Designing a minibinder against TsaE

The target is the tRNA threonylcarbamoyladenosine biosynthesis protein TsaE from Desulfobacterales.

Target sequence: MTTKISNWTIHTQSPEETVQLGNCIGKCLKPGQIVALIGDLGAGKTWLSRGIGTGLGILQNHHVHSPAFDLVHEHPGTIPMFHMDIYRLDDFSREDELWISEYLNSNTGVCVIEWANKFIKDILDEYLEIHLKTVDSNETERILTLISVGDKYTKLLENIKKEFTCEFLEKNR

Starting binder sequence: SSSSKEELIELLKQLADAIFEESDEEGNELLDMVIAMGMAVMRSDKGVDTEPFKEFLENPNVSEEIKRLIRRILEVVESQ

Every structure here, and every verdict on whether binding rises, falls or holds, is computed rather than measured.

Problem: What do N28→T + L31→F, both in the binder's second helix, do to the starting design?

Solution: Predicted affinity is lower, so the starting design stays. Binder N28 had a backbone hydrogen bond with target K161, and binder L31 lay against target K161 and T165. The variant has no reliable pose to show which mutation hurts.

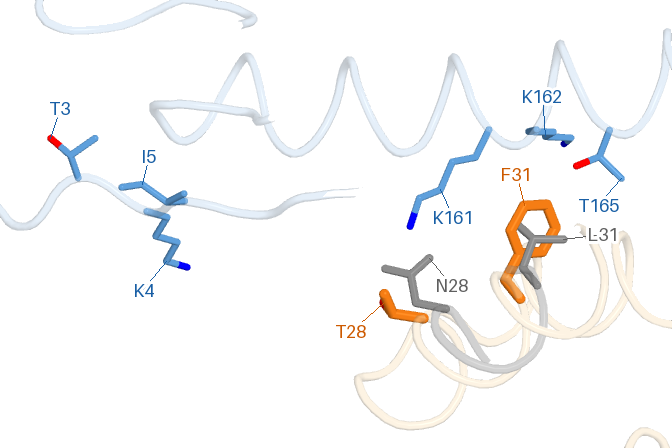
N28→T + L31→F near target K161, K162 and T165, with old side chains gray, new ones orange and target residues blue. Dashes in these pictures mark polar contacts in a single prediction; the text counts only contacts that most of the models share.

Problem: How does the binder fare with K13→M + F20→D in its first helix?

Solution: Predicted affinity is about the same, and neither mutation is kept. Methionine gives up the lysine's salt bridge to target E170 but lies along L169, E170 and R173 without repelling the arginine. Aspartate trades the ring's contacts with target T165 and C166 for a salt bridge to K162. Gains and losses may cancel.

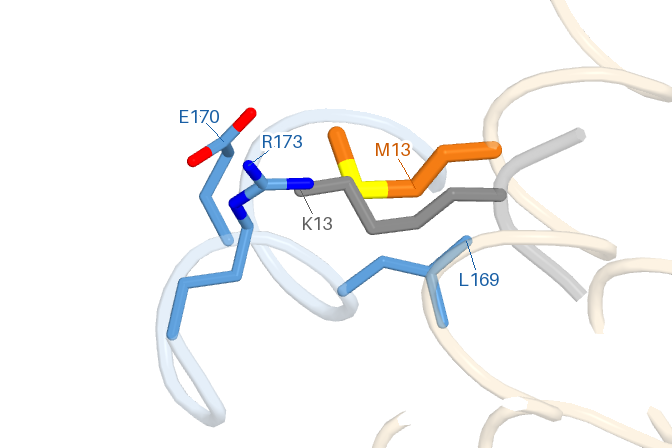
K13→M beside target L169, E170 and R173.

Problem: What about L12→I + F20→Q, also in the first helix?

Solution: Little changes in predicted affinity, and the starting design stands. Either residue at binder position 12 only grazes target L169. Glutamine retains just K162 among the ring's target partners, suggesting that the ring is dispensable.

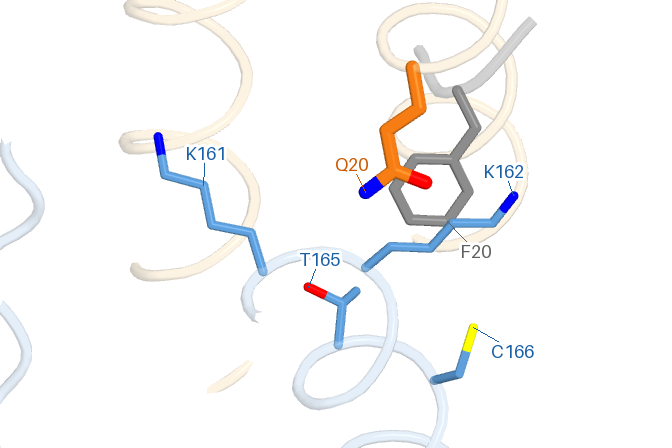
F20→Q with target K161, K162, T165 and C166.

Problem: What follows from F20→Q + D32→R, one mutation in each of the first two helices?

Solution: Predicted affinity is far lower, and the variant cannot be placed with confidence. Binder D32 formed a salt bridge with target K161, where arginine would bring like charges together. Since F20→Q was tolerated in the previous variant, the charge reversal is the likelier cause.

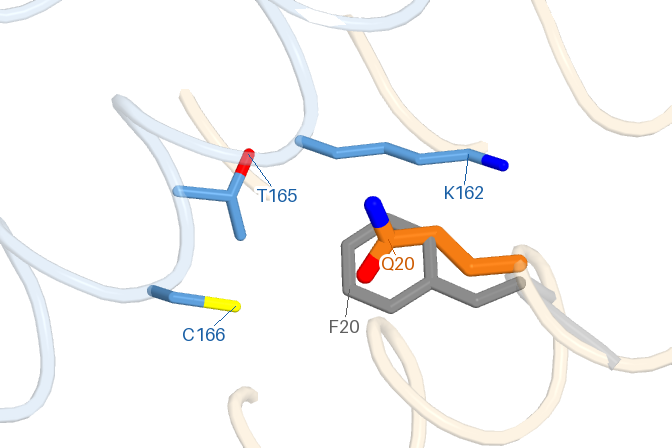
F20→Q laid onto the earlier design's pose, near target K162, T165 and C166.

Problem: Where does F20→Y + S23→H, in the first helix and the following loop, leave the design?

Solution: The variant has lower predicted affinity. Tyrosine holds target K162 but loses T165 and C166, while histidine lacks even the serine's faint contact with K162. Other replacements at binder position 20 lost the same packing without penalty, so that loss alone does not explain the result.

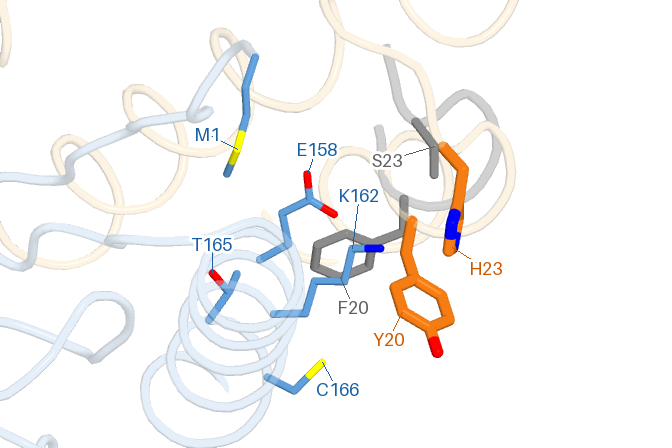
F20→Y + S23→H near target E158, K162, T165 and C166.

Problem: What is the effect of E10→D + R43→T, in the first and second helices?

Solution: Predicted affinity falls far lower, with no dependable pose. Binder E10 paired with target R173. Binder R43 formed a salt bridge with target E17, rested on Q13 and hydrogen-bonded to the backbone of H11. Threonine lacks arginine's reach and charge, and aspartate is shorter than glutamate, so either could contribute.

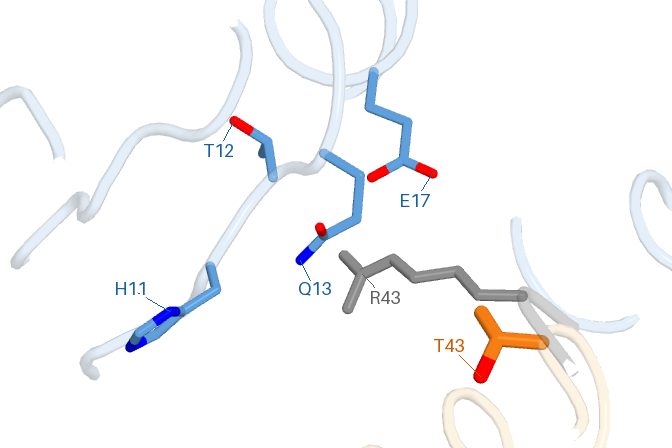
R43→T beside target H11, T12, Q13 and E17.

Problem: Suppose the second helix carries L31→Q + M39→N. What happens?

Solution: Far lower predicted affinity results, and the binding arrangement is uncertain. Binder M39 sat against the hydrophobic target residues I10, F164 and F168, and binder L31 against target K161 and T165. Polar amides probably replace this packing poorly, though their effects cannot be separated.

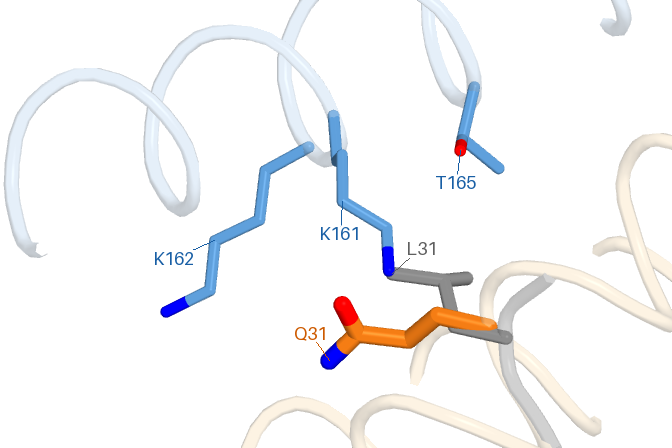
L31→Q laid onto the earlier design's pose, near target K161, K162 and T165.

Problem: How does S23→D + N28→K, in the loop and second helix, compare with the starting design?

Solution: Predicted affinity is higher, and this becomes the best design so far. Lysine exchanges the backbone hydrogen bond with target K161 for packing and a salt bridge with E158. The aspartate has no consistent partner in this model. Elsewhere, binder D32 gains contact with target W8, and binder F20 leaves target C166. The new charge pair is a plausible source of the gain, but neither mutation is tested alone.

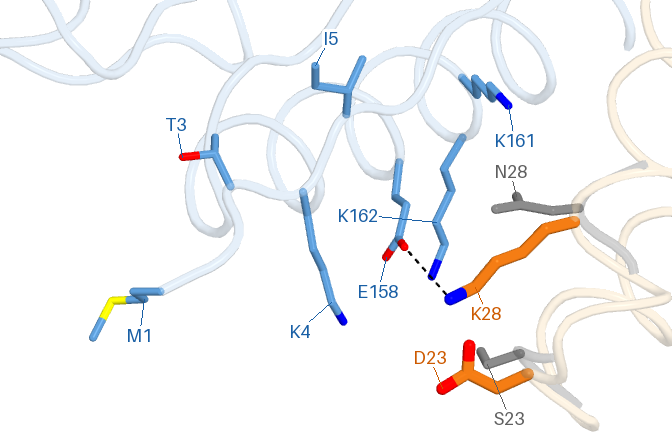
S23→D + N28→K near target E158, K161 and K162.

Problem: On that design, what do I35→L + M42→V in the second helix do?

Solution: They give higher predicted affinity, and both are carried forward. Leucine keeps target W8 and F164, releases K161 and reaches T165 and F168. Valine settles against target F168 and N172, whereas methionine only brushed F168 and K171. Binder I9 and E10 also gain contacts with target R173. Together the mutations seem to fit the aromatic surface more closely.

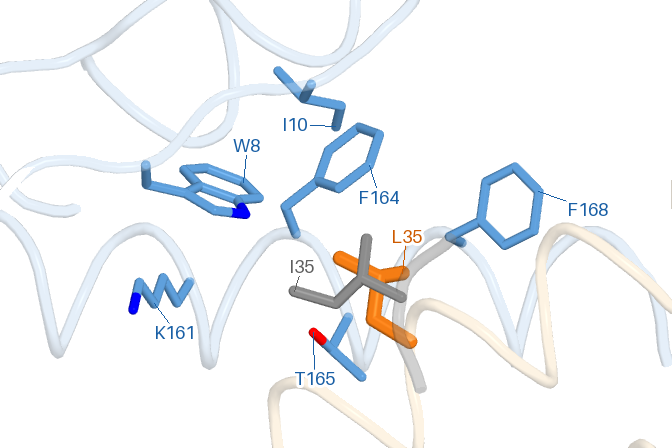
I35→L among target W8, I10, F164, T165 and F168.

Problem: What comes of E10→Q + V42→I, in the first and second helices?

Solution: Predicted affinity is lower than for the best design so far. Neutral glutamine loses the salt bridge to target R173, and binder K13 also slips off that arginine. Isoleucine meets the same target residues as valine, F168 and N172. The lost charge pair is the more visible explanation, although the extra bulk may matter.

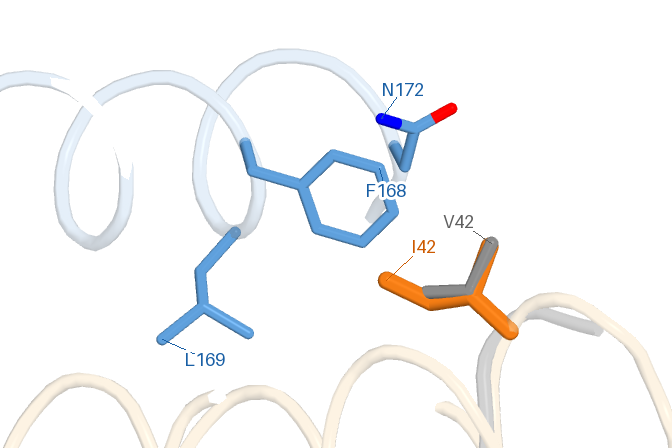
V42→I beside target F168, L169 and N172.

Problem: What if leucines in the first and second helices change, as L8→I + L31→I?

Solution: Predicted affinity holds roughly level, and the pair is not adopted. Binder position 8 has no lasting target contact either way. Binder I31 keeps target K161 and T165 while losing K162, apparently preserving enough nonpolar packing.

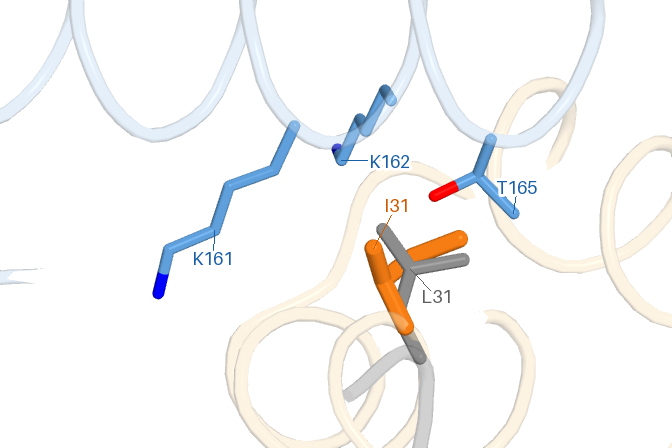
L31→I with target K161, K162 and T165.

Problem: How do K13→Q + V42→Y, in the first and second helices, affect the design?

Solution: Predicted affinity is much lower. Glutamine loses the salt bridge to target E170 and only skims the surface, while tyrosine still meets target F168 and N172. Methionine at binder position 13 lost that bridge without an overall penalty, so reduced packing there, or an awkward fit of the large tyrosine, seems more likely.

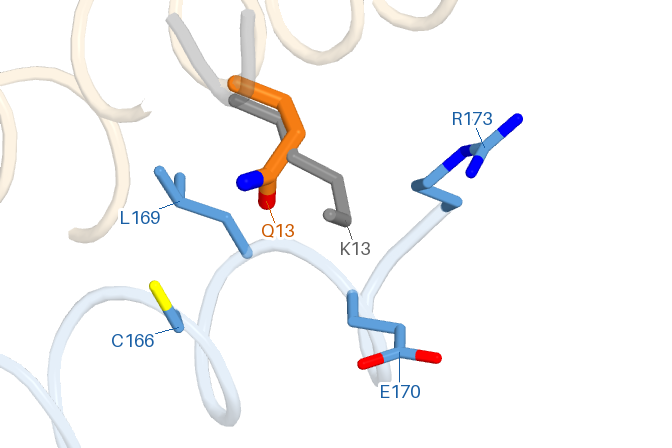
K13→Q near target C166, L169, E170 and R173.

Problem: What does L31→Y + L35→V, a turn apart on the second helix, produce?

Solution: The outcome is far lower predicted affinity, without a trustworthy pose. Binder L31 touched target K161, K162 and T165, and binder L35 spanned target W8, F164, T165 and F168. Valine is shorter and less suited to helices, which may matter, but the tyrosine could also be responsible.

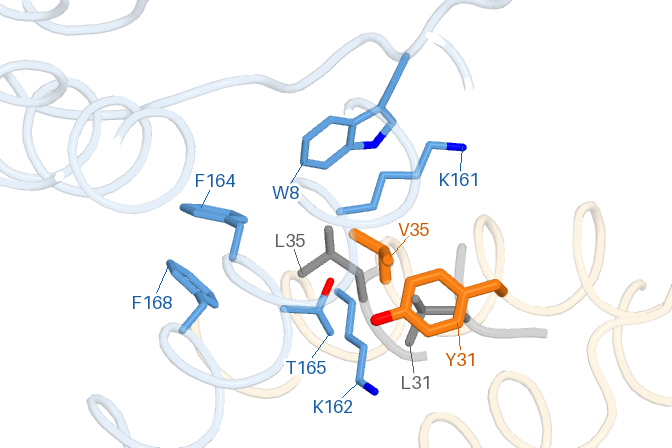
L31→Y + L35→V near target W8, K161, K162, F164, T165 and F168.

Problem: And what of L31→Y + V34→L on that helix?

Solution: Again, predicted affinity is far lower. Tyrosine keeps target K162 and T165 but loses K161, and binder position 34 remains marginal. The first helix also loses its salt bridge to target R173 and packing against E170 and C166. As the mutation shared by these two variants, tyrosine is suspect, perhaps because it shifts how the binder sits.

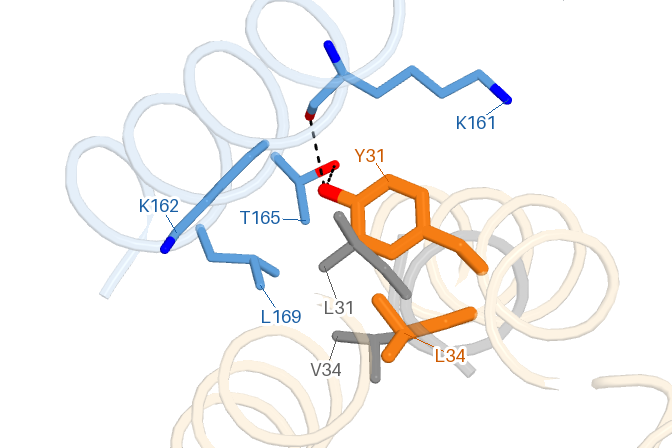
L31→Y + V34→L beside target K161, K162, T165 and L169.

Problem: What happens with a tryptophan in each of the first two helices, K13→W + L31→W?

Solution: Predicted affinity is essentially unchanged, so the best design so far stays. Binder W13 covers target L169, E170 and R173, with a hydrogen bond to E170 replacing the salt bridge. Binder W31 exchanges target K161 for C166, while binder I9 and F20 lose packing. Size alone therefore seems not to explain the tyrosine results.

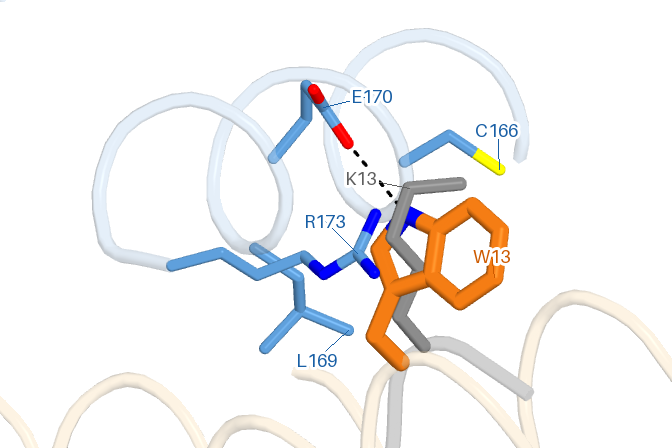
K13→W with target C166, L169, E170 and R173.

Problem: How does the design respond to K13→R + F20→I in the first helix?

Solution: Predicted affinity is higher, and both mutations are kept. Arginine gains packing against target L169 and stays on R173, despite their like charges, but has no salt bridge to E170. Isoleucine keeps target K162 and loses C166. These contacts do not clearly explain the gain or assign it to either mutation.

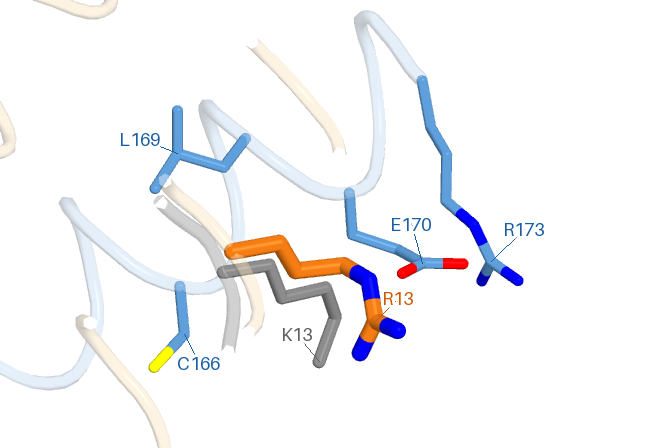
K13→R near target C166, L169, E170 and R173.

The best design overall carries K13→R + F20→I + S23→D + N28→K + I35→L + M42→V. Its predicted affinity is far higher than the starting design's, and its interface is modelled with confidence.

Final binder sequence: SSSSKEELIELLRQLADAIIEEDDEEGKELLDMVLAMGMAVVRSDKGVDTEPFKEFLENPNVSEEIKRLIRRILEVVESQ

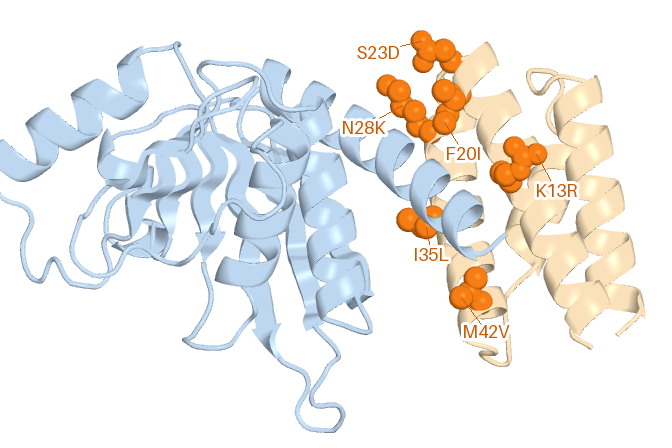
The final complex, with the target pale blue, the binder pale orange and side chains that differ from the start as orange spheres.

What does this target want from a binder? The predictions favor a nonpolar face on the second helix. Binder L35 and M39 together cover target W8, I10, F164 and F168, and a compact valine at binder position 42 meets target F168 and N172. Leucine or isoleucine at binder position 31 rests against target T165.

Around that face they favor complementary charges: binder D23 with target K162, K28 with target E158, D32 with target K161, and R43 with target E17. On the first helix, position 13 suits a long side chain that lies along target L169 and R173, and position 20 needs no aromatic ring. Binder E10 seems worth keeping, since both variants replacing it fare worse, although its salt bridge is absent from the final model.

The predictions disfavor reversing the charge at binder position 32, shortening R43, putting polar amides at 31 and 39, and placing tyrosine at 31 or possibly 42. Each of these warnings is inferred from mutations made in pairs.